# Nanobody substitutions against an Enterobacteriaceae cytoplasmic protein

The target is a cytoplasmic protein from Enterobacteriaceae.

Target sequence: MVDNIEQQVYELVRPYAGTYLFNIKQVELTPEIDLDTDLSIDELEAEDLMNKFFEELNVERGNFRIETYFPNHPFSWHPFKKTEPVPVPDFTISMLIESAKAGKWLYD

Starting nanobody, numbered sequentially along the chain: QVQLVESGGGSVQPGESLRLSCQASGRLSDVLRVAWYRQAPGKQRELVARITRNGVIRYGDSAWGRFTISRDNTRNTVYLQMTSLNVEDTAVYYCNGVPRSSVDPGIKLEYWGRGTQVTVSS

In silico complex, binder last:
């Protein structure tokens, strides 16, 4: 039997993954898919998706904040600096699946 | 390690077109996602367009229907073709990218360019 929770997560993500120009094939969803780097999901879409995830799958939000995965500088831009990379945590379908199985968001 | 350099900015009149380039110092095929953002003075940085290594594209609301993002791995460059420009498109445009390899498990590194100025004025 296919894992029901895993299938529910794929169904929740699919509407955000399927927007392409012309007759583009549906992106195959796997646990390793990153919402940003594989699906190009932006912060607003990700926030909407995660709100549905917590509500529809009855997952406790815990310490989840969208800014963890879409960091920005909300009050100011810093016009000069050596261009240093910004660390950003992975944001994968497996993280959603494991949190749904646990009933709470597992990542800080 | 990847460095990203924007070019192609400048001053244009409303209704004109401009093409921005974001050139990667390493192999662009090793960059999972490249994006264009912009920031006007006094405003928050906003998404313009994103393209993944596999060709998945997303446009911000302000860019939809007017701008086109494309990726040329042989030239290690991502382009942003902007048409029908208006004064509200005046901003610094930033390229960013996330390369495939990371030293730390569970953490990606997001690299930012220094930006290129686009000014639209009559």
């Amino acid at each position: 039997m296919v894992d029901n929770i895993e299938q529910q997560v794929y169904e929740l993500v699919r509407p955000y993954a399927g927007t392409y120009l012309f007759n583009i094939k549906q992106v195959e969803l796997t646990p390793e898919i990153d919402l940003d780097t594989d699906l190009s999901i932006d912060e607003l879409e990700a926030e909407d998706l995660m709100n549905k995830f917590f509500e529809e799958l009855n997952v406790e939000r815990g310490n989840f904040r969208i800014e963890t995965y879409f960091p920005n500088h909300p009050f100011s831009w810093h016009p000069f600096k050596k261009t240093e990379p910004v660390p950003v945590p992975d944001f994968t379908i497996s993280m959603l699946i494991e949190s749904a199985k646990a009933g709470k968001w597992l990542y800080d | 390690q990847v460095q990203l350099v924007e070019s192609g900015g400048g001053s244009v009149q409303p209704g004109e077109s401009l093409r921005l380039s974001c050139q990667a110092s390493g192999r662009l095929s090793d960059v999972l996602r490249v994006a264009w953002y912009r920031q006007a003075p006094g405003k928050q940085r906003e998404l313009v367009a994103r393209i993944t290594r596999n060709g998945v594209i997303r446009y911000g609301d302000s860019a939809w229907g007017r701008f086109t993002i494309s990726r040329d791995n042989t030239r290690n460059t991502v382009y942003l073709q902007m048409t029908s420009l208006n004064v509200e498109d005046t901003a610094v445009y930033y390229c960013n990218g996330v390369p495939r390899s990371s030293v730390d498990p569970g953490i990606k590194l997001e690299y930012w360019g220094r930006g290129t100025q686009v000014t639209v004025s009559s």

All structures and binding effects described here are computed predictions, not experimental measurements.

## 1. Asn54 to Gly, Gly55 to Glu

If Asn54 to Gly and Gly55 to Glu are introduced into the binder's CDR2, predicted binding improves over the starting design. Neither original residue holds a steady contact. Afterwards Gly54 still has none, and Glu55 only grazes target Tyr20, so the contacts do not explain the gain. Moving the flexible glycine may help the loop turn. Both substitutions are carried forward.

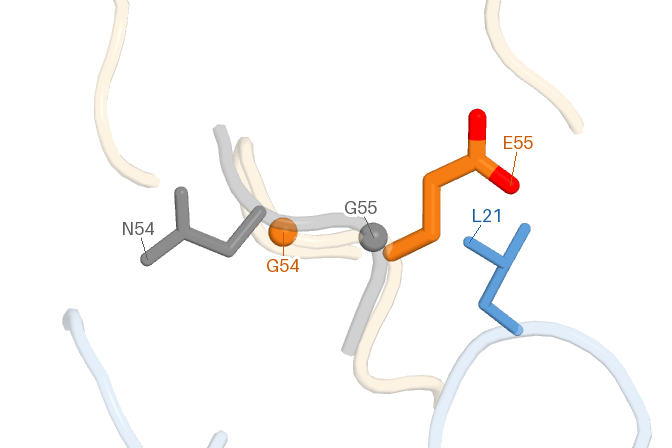
Asn54 to Gly and Gly55 to Glu beside target Leu21, with old side chains gray, new ones orange and target residues blue. Throughout, dashed lines are the polar contacts of just the one model drawn; the discussion ignores those that don't recur across predictions.

## 2. Thr52 to Glu, Tyr111 to Phe

Thr52 to Glu with Tyr111 to Phe yields a binder expected to grip the target far less firmly than the best design so far. Beforehand, Thr52 in CDR2 rests against target Thr37, Asp38 and Ser40, and Tyr111 in CDR3 against target Pro85. The candidate cannot be placed reliably, so its contacts are unknown. A carboxylate beside target Asp38 could be repelled, though neither substitution is tested alone. Both are dropped.

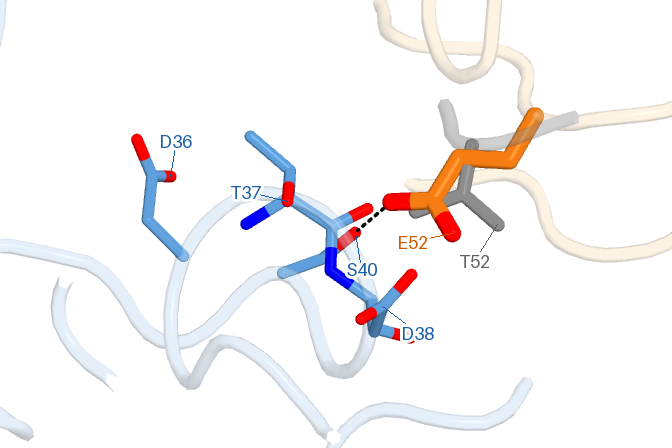
Thr52 to Glu with target Asp36, Thr37, Asp38 and Ser40.

## 3. Glu55 to Ile, Glu110 to Met

Against the best design so far, Glu55 to Ile with Glu110 to Met is about equivalent in predicted binding. Binder residue 55 brushes target Tyr20 either way. In CDR3, Met110 keeps the backbone hydrogen bond to target Val86 and the contact with Val88, and adds packing against Pro71 and Val86. Methionine suits this nonpolar patch, but the pair brings no net benefit and is not kept.

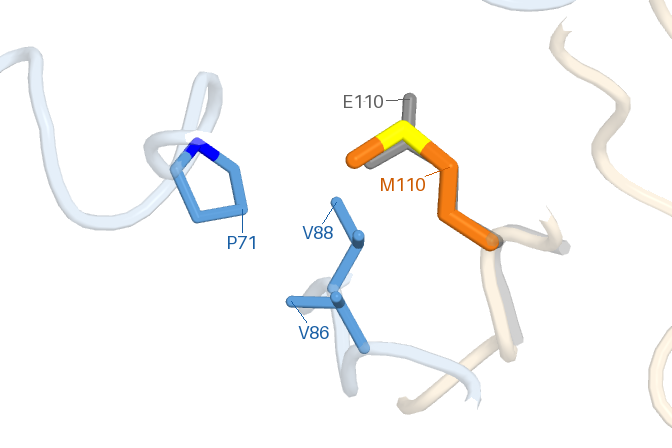
Glu110 to Met with target Pro71, Val86 and Val88.

## 4. Arg33 to Ile, Ile107 to Val

The Arg33 to Ile and Ile107 to Val substitutions greatly reduce predicted affinity. In the best design so far, Arg33 in CDR1 forms a salt bridge with target Asp36 and touches Thr37, while Ile107 in CDR3 lies against target Pro87 and Pro89. No dependable arrangement emerges for the new complex. Isoleucine cannot form the salt bridge and valine has less reach toward the prolines, so either change could contribute. Neither is kept.

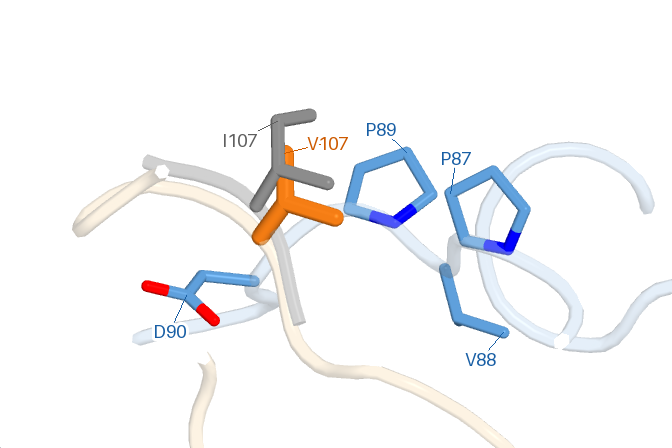
Ile107 to Val with target Pro87, Val88, Pro89 and Asp90.

## 5. Arg50 to Ser, Gly54 to Glu

If Arg50 to Ser and Gly54 to Glu are made in CDR2, modelled binding weakens. Arg50 pairs with target Asp36 and lies along Ser40 and Asp42, whereas the short serine only hydrogen bonds to Ser40. Binder residue 54 has no lasting contact either way, and binder Lys108 loses its salt bridge to target Asp90. Removing positive charge from an acidic patch is a plausible cause. The candidate is set aside.

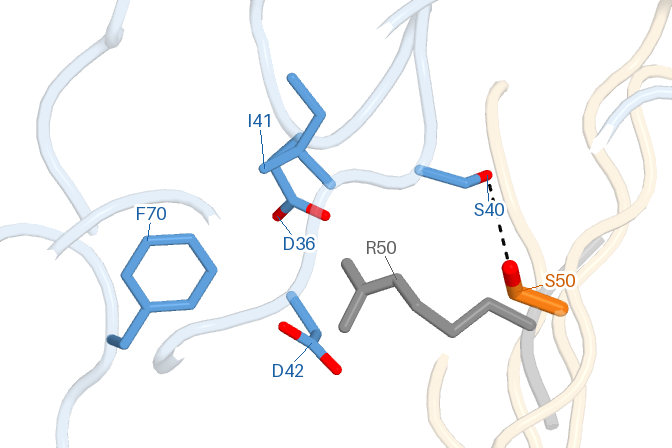
Arg50 to Ser with target Asp36, Ser40, Ile41 and Asp42.

## 6. Ile57 to Val, Glu110 to Met

Ile57 to Val with Glu110 to Met yields a binder predicted to hold the target more firmly than the best design so far. In CDR2, Ile57 only skims target Thr19 and Ser40, while Val57 makes a backbone hydrogen bond with Thr19 and leans on Leu21. Binder Met110 again covers target Pro71, Val86 and Val88, and framework Tyr37 gains a hydrogen bond to target Asp42.

The smaller valine may let the backbones approach. However, Met110 has a different partner substitution in candidate 3, so neither effect is isolated. Both substitutions are carried forward.

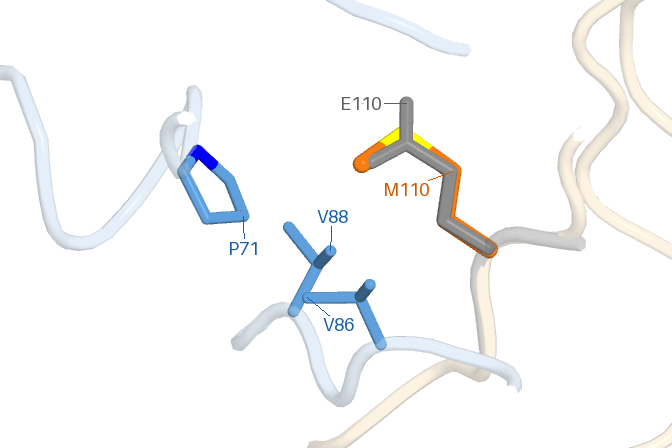
Glu110 to Met beside target Pro71, Val86 and Val88.

## 7. Arg50 to Ser, Arg58 to Thr

Compared with the best design so far, Arg50 to Ser with Arg58 to Thr is far weaker in computed binding. Both CDR2 arginines form salt bridges, Arg50 with target Asp36 and Asp42, and Arg58 with target Glu45. Their replacements hydrogen bond to target Ser40 but reach none of these acids, and binder Tyr37 loses target Asp42. Small neutral side chains appear unable to replace the pair's reach and charge. Both are dropped.

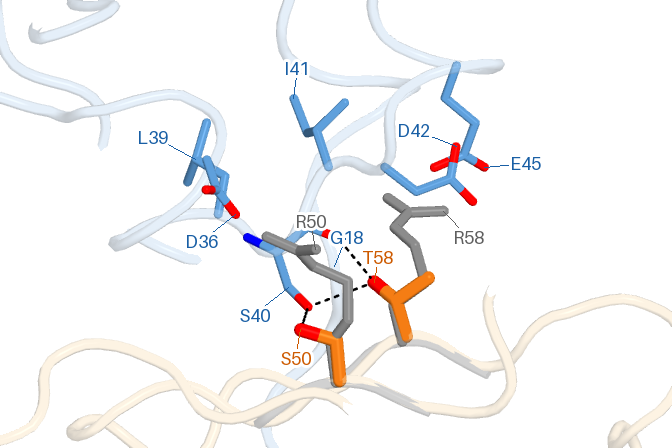
Arg50 to Ser and Arg58 to Thr with target Asp36, Ser40, Asp42 and Glu45.

## 8. Leu32 to Ile, Val57 to Leu

The Leu32 to Ile and Val57 to Leu substitutions sharply reduce expected affinity. Residue 32 in CDR1 meets target Thr37 in both forms. Binder Leu57 still touches target Leu21 but lacks the backbone hydrogen bond to Thr19. Binder Tyr37 also loses target Asp42, and binder Thr52 loses target Thr37. Both changes preserve hydrophobicity, which suggests that shape matters at one or both sites. Neither is kept.

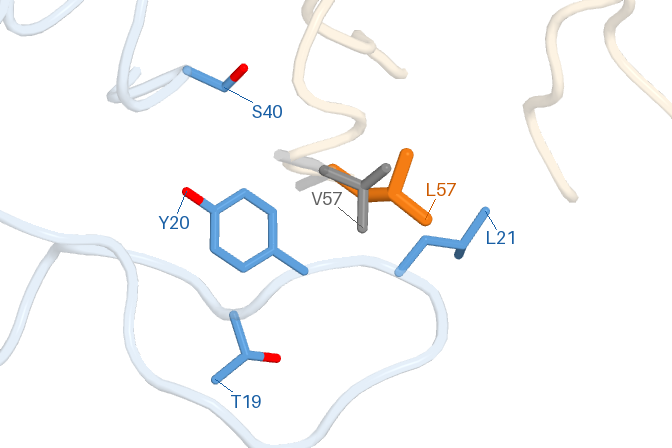
Val57 to Leu with target Thr19, Tyr20, Leu21 and Ser40.

## 9. Pro99 to Arg, Asp104 to Arg

If Pro99 to Arg and Asp104 to Arg are introduced into CDR3, binding is predicted to improve. Neither original residue engages the target steadily. Arg99 does not either, and Arg104 only brushes target Pro87, so direct contacts offer little explanation. The added positive charge may complement the acidic target at a distance, or the loop's preferred shape may change. Both substitutions are carried forward.

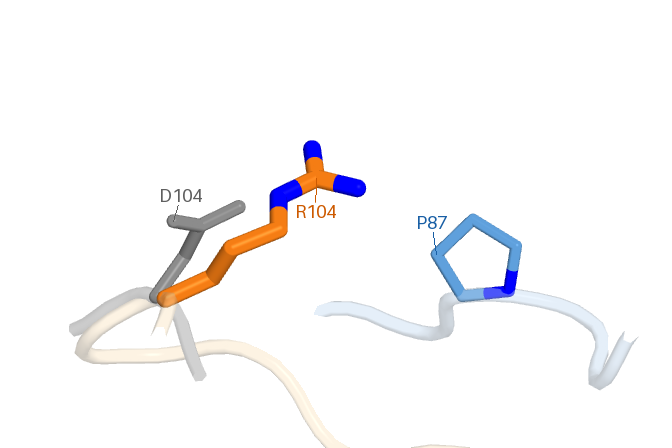
Asp104 to Arg with target Pro87.

## 10. Arg33 to Glu, Gly54 to Ala

Arg33 to Glu with Gly54 to Ala yields a binder with a much looser predicted grip than the best design so far. Binder Glu33 gains a hydrogen bond to target Ser40 but puts negative charge beside Asp36, the arginine's salt bridge partner. Framework Tyr37 and Leu47 both lose target Asp42. Binder residue 54 grazes target Tyr20 either way, making the charge reversal the likelier cause. The candidate is discarded.

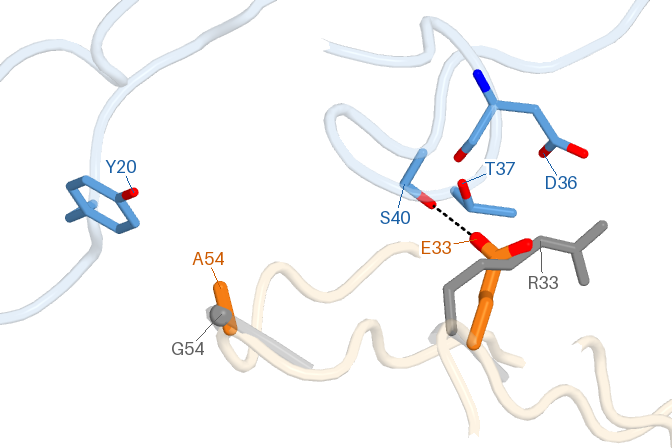
Arg33 to Glu and Gly54 to Ala with target Tyr20, Asp36, Thr37 and Ser40.

## 11. Glu55 to Gly, Ile107 to Leu

Against the best design so far, Glu55 to Gly with Ile107 to Leu is weaker in modelled binding. Binder Gly55 preserves the backbone hydrogen bond that Glu55 now makes with target Leu21. Binder Leu107 keeps target Pro87 but loses Pro89, and neighboring Lys108 loses its hold on target Thr37 and the Pro89 backbone. Isoleucine's shape may fit the prolines better, although the extra glycine could also loosen CDR2. Neither substitution is kept.

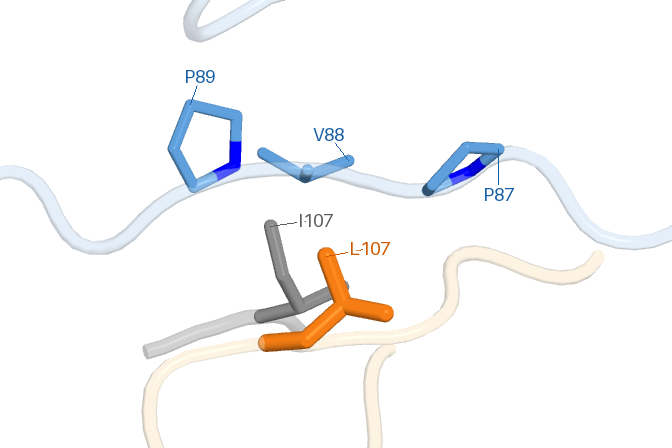
Ile107 to Leu with target Pro87, Val88 and Pro89.

## 12. Glu55 to Ile, Arg100 to Tyr

The Glu55 to Ile and Arg100 to Tyr substitutions greatly lower computed affinity. Binder Ile55 loses the backbone bond to target Leu21. In CDR3, Arg100 forms a salt bridge with target Asp90, which tyrosine hardly reaches, and binder Gly106 loses its backbone bond to the same aspartate. Ile55 appears tolerated in candidate 3, hinting that the lost arginine matters more, but that earlier design has no such Leu21 bond to lose. Both are dropped.

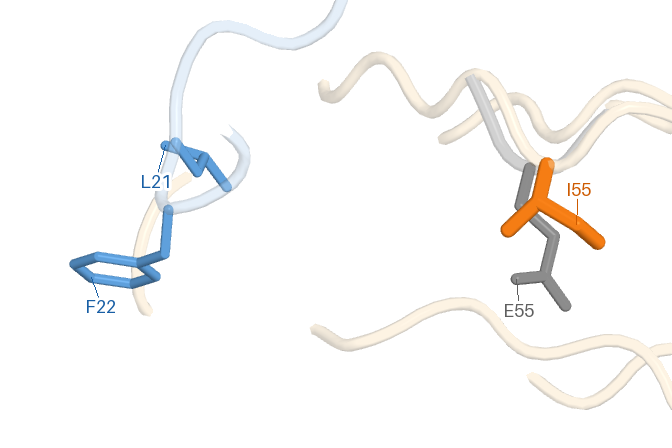
Glu55 to Ile with target Leu21 and Phe22.

## 13. Gly106 to Ala, Lys108 to Arg

If Gly106 to Ala and Lys108 to Arg are made in CDR3, binding is expected to weaken. Alanine lacks glycine's backbone hydrogen bond to target Asp90. Arg108 preserves the salt bridges to target Asp34 and Asp90 and the bonds to the Val88 and Pro89 backbone, but binder Ile107 slips off target Pro87. The added methyl or the bulkier charged group may distort this closely fitted stretch. The candidate is set aside.

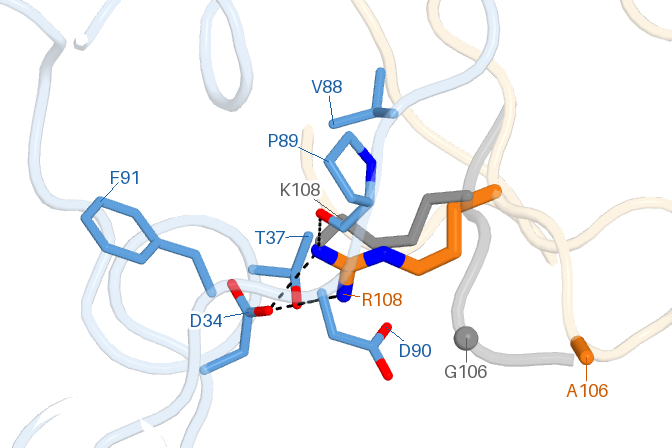
Gly106 to Ala and Lys108 to Arg with target Asp34, Thr37, Val88, Pro89 and Asp90.

## 14. Thr52 to Val, Gly54 to Asp

Thr52 to Val with Gly54 to Asp yields a binder modelled to grip far less firmly than the best design so far. Threonine touches target Thr37, Asp38 and Ser40, while valine keeps only Thr37. Binder Asp54 loses glycine's faint contact with target Tyr20. A new salt bridge from binder Arg53 to target Asp38 does not compensate. Valine is close to threonine in size, so the hydroxyl may matter, but aspartate could also strain the turn. Neither is kept.

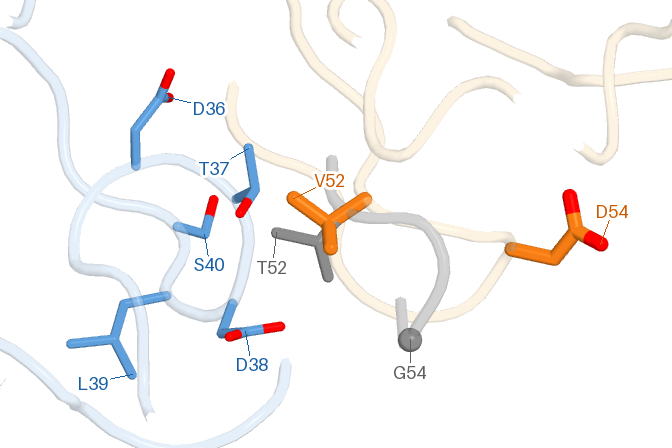
Thr52 to Val and Gly54 to Asp with target Asp36 through Ser40.

## 15. Leu32 to Thr, Ile107 to Asn

Compared with the best design so far, Leu32 to Thr with Ile107 to Asn is far weaker in predicted binding. Binder Thr32 only skims target Thr37, where leucine sits snugly. Binder Asn107 trades packing against target Pro87 and Pro89 for glancing contacts with Val88, Pro89 and Asp90. Both changes make a hydrophobic side chain polar, and the lost packing probably accounts for the decline. Both are dropped.

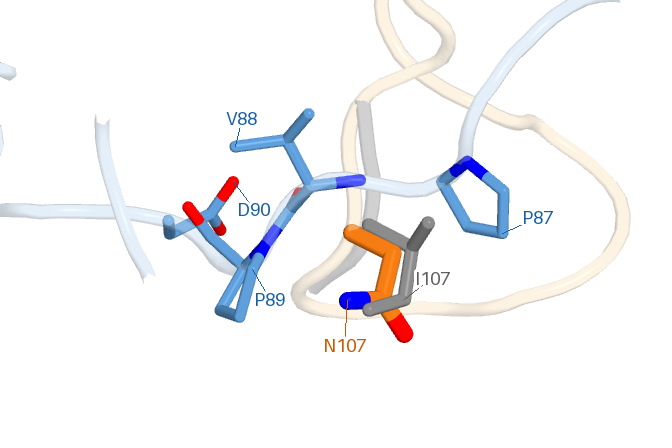
Ile107 to Asn with target Pro87, Val88, Pro89 and Asp90.

## 16. Val57 to Ile, Val103 to Asp

The Val57 to Ile and Val103 to Asp substitutions are together roughly neutral for predicted affinity. Binder Ile57 keeps the backbone bond to target Thr19 and the contact with Leu21, so in this setting the bond does not require valine. Residue 103 in CDR3 has no stable contact in either form, and binder Glu55 loses its backbone bond to target Leu21. The candidate is not carried forward.

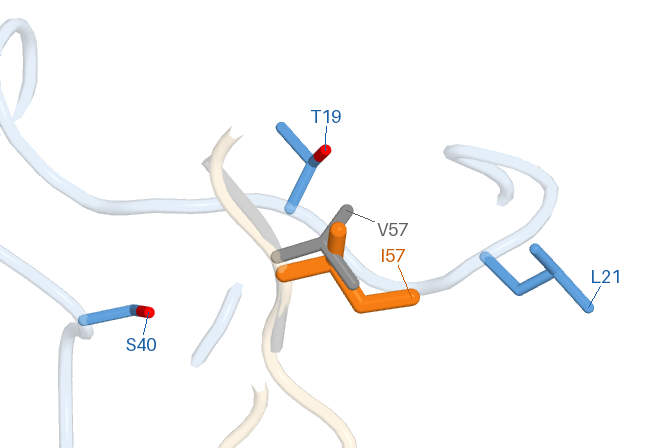
Val57 to Ile with target Thr19, Leu21 and Ser40.

## 17. Arg58 to Lys, Leu109 to Met

If Arg58 to Lys and Leu109 to Met are introduced, computed binding stays about the same. Binder Lys58 retains the salt bridge to target Glu45 and the hydrogen bonds to the Tyr16 and Ser40 backbone. Met109 in CDR3 covers target Pro85 and Pro87 as leucine does. Similar chemistry seems sufficient here, even though target Asp42 loses its contact with binder Tyr37 and its salt bridge with binder Arg50. Neither substitution is kept.

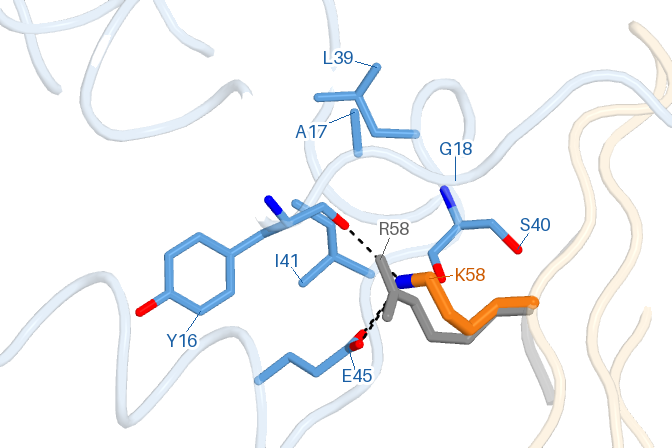
Arg58 to Lys with target Tyr16, Ser40, Ile41 and Glu45.

## The resulting design

The best design overall is candidate 9, which carries Asn54 to Gly, Gly55 to Glu, Ile57 to Val, Pro99 to Arg, Asp104 to Arg and Glu110 to Met. It is predicted to bind far better than the starting nanobody, and its interface is modelled with confidence.

Final sequence: QVQLVESGGGSVQPGESLRLSCQASGRLSDVLRVAWYRQAPGKQRELVARITRGEVVRYGDSAWGRFTISRDNTRNTVYLQMTSLNVEDTAVYYCNGVRRSSVRPGIKLMYWGRGTQVTVSS

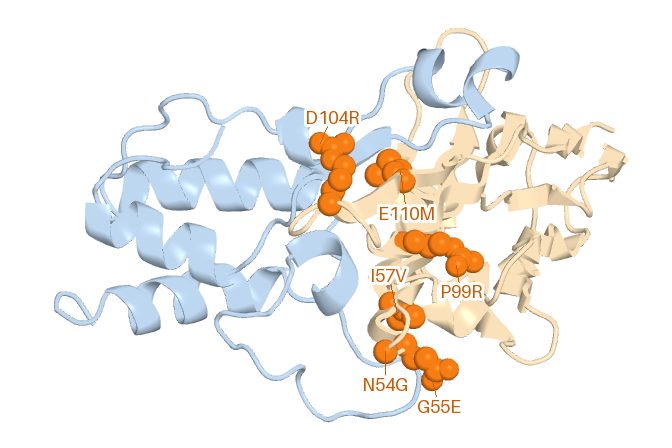
The whole final complex, with the target pale blue, the binder pale orange and side chains that differ from the start as orange spheres.

## What the target wants from a binder

The predictions favor long, positive side chains facing the target's acids: binder Arg33 at Asp36, Arg50 at Asp36 and Asp42, arginine or lysine 58 at Glu45, Arg100 at Asp90, and Lys108 at Asp34 and Asp90. Arginines at binder positions 99 and 104 are favored together despite little direct contact.

They also favor nonpolar side chains along the target's proline-rich stretch, with binder Ile107 on Pro87 and Pro89, and leucine or methionine 109 on Pro85 and Pro87. Binder Met110 fits the adjoining patch, although its separate benefit is unproven. Binder Leu32 and Thr52 cover target Thr37, and binder Val56 sits among target Tyr20, Val27 and Leu39. Backbone hydrogen bonds tie binder positions 55 to 57, 106, 108 and 110 to the target, with valine or isoleucine acceptable at 57.

Because substitutions come in pairs, these single-position preferences are inferences. The predictions argue against removing or reversing the binder's interface positive charges, replacing Thr52 with an acidic or nonpolar residue, making positions 32 and 107 polar, and enlarging Gly54 or Gly106. Even conservative changes deserve caution, since isoleucine at 32, leucine at 57, and leucine or valine at 107 all appear in candidates with weaker predicted binding.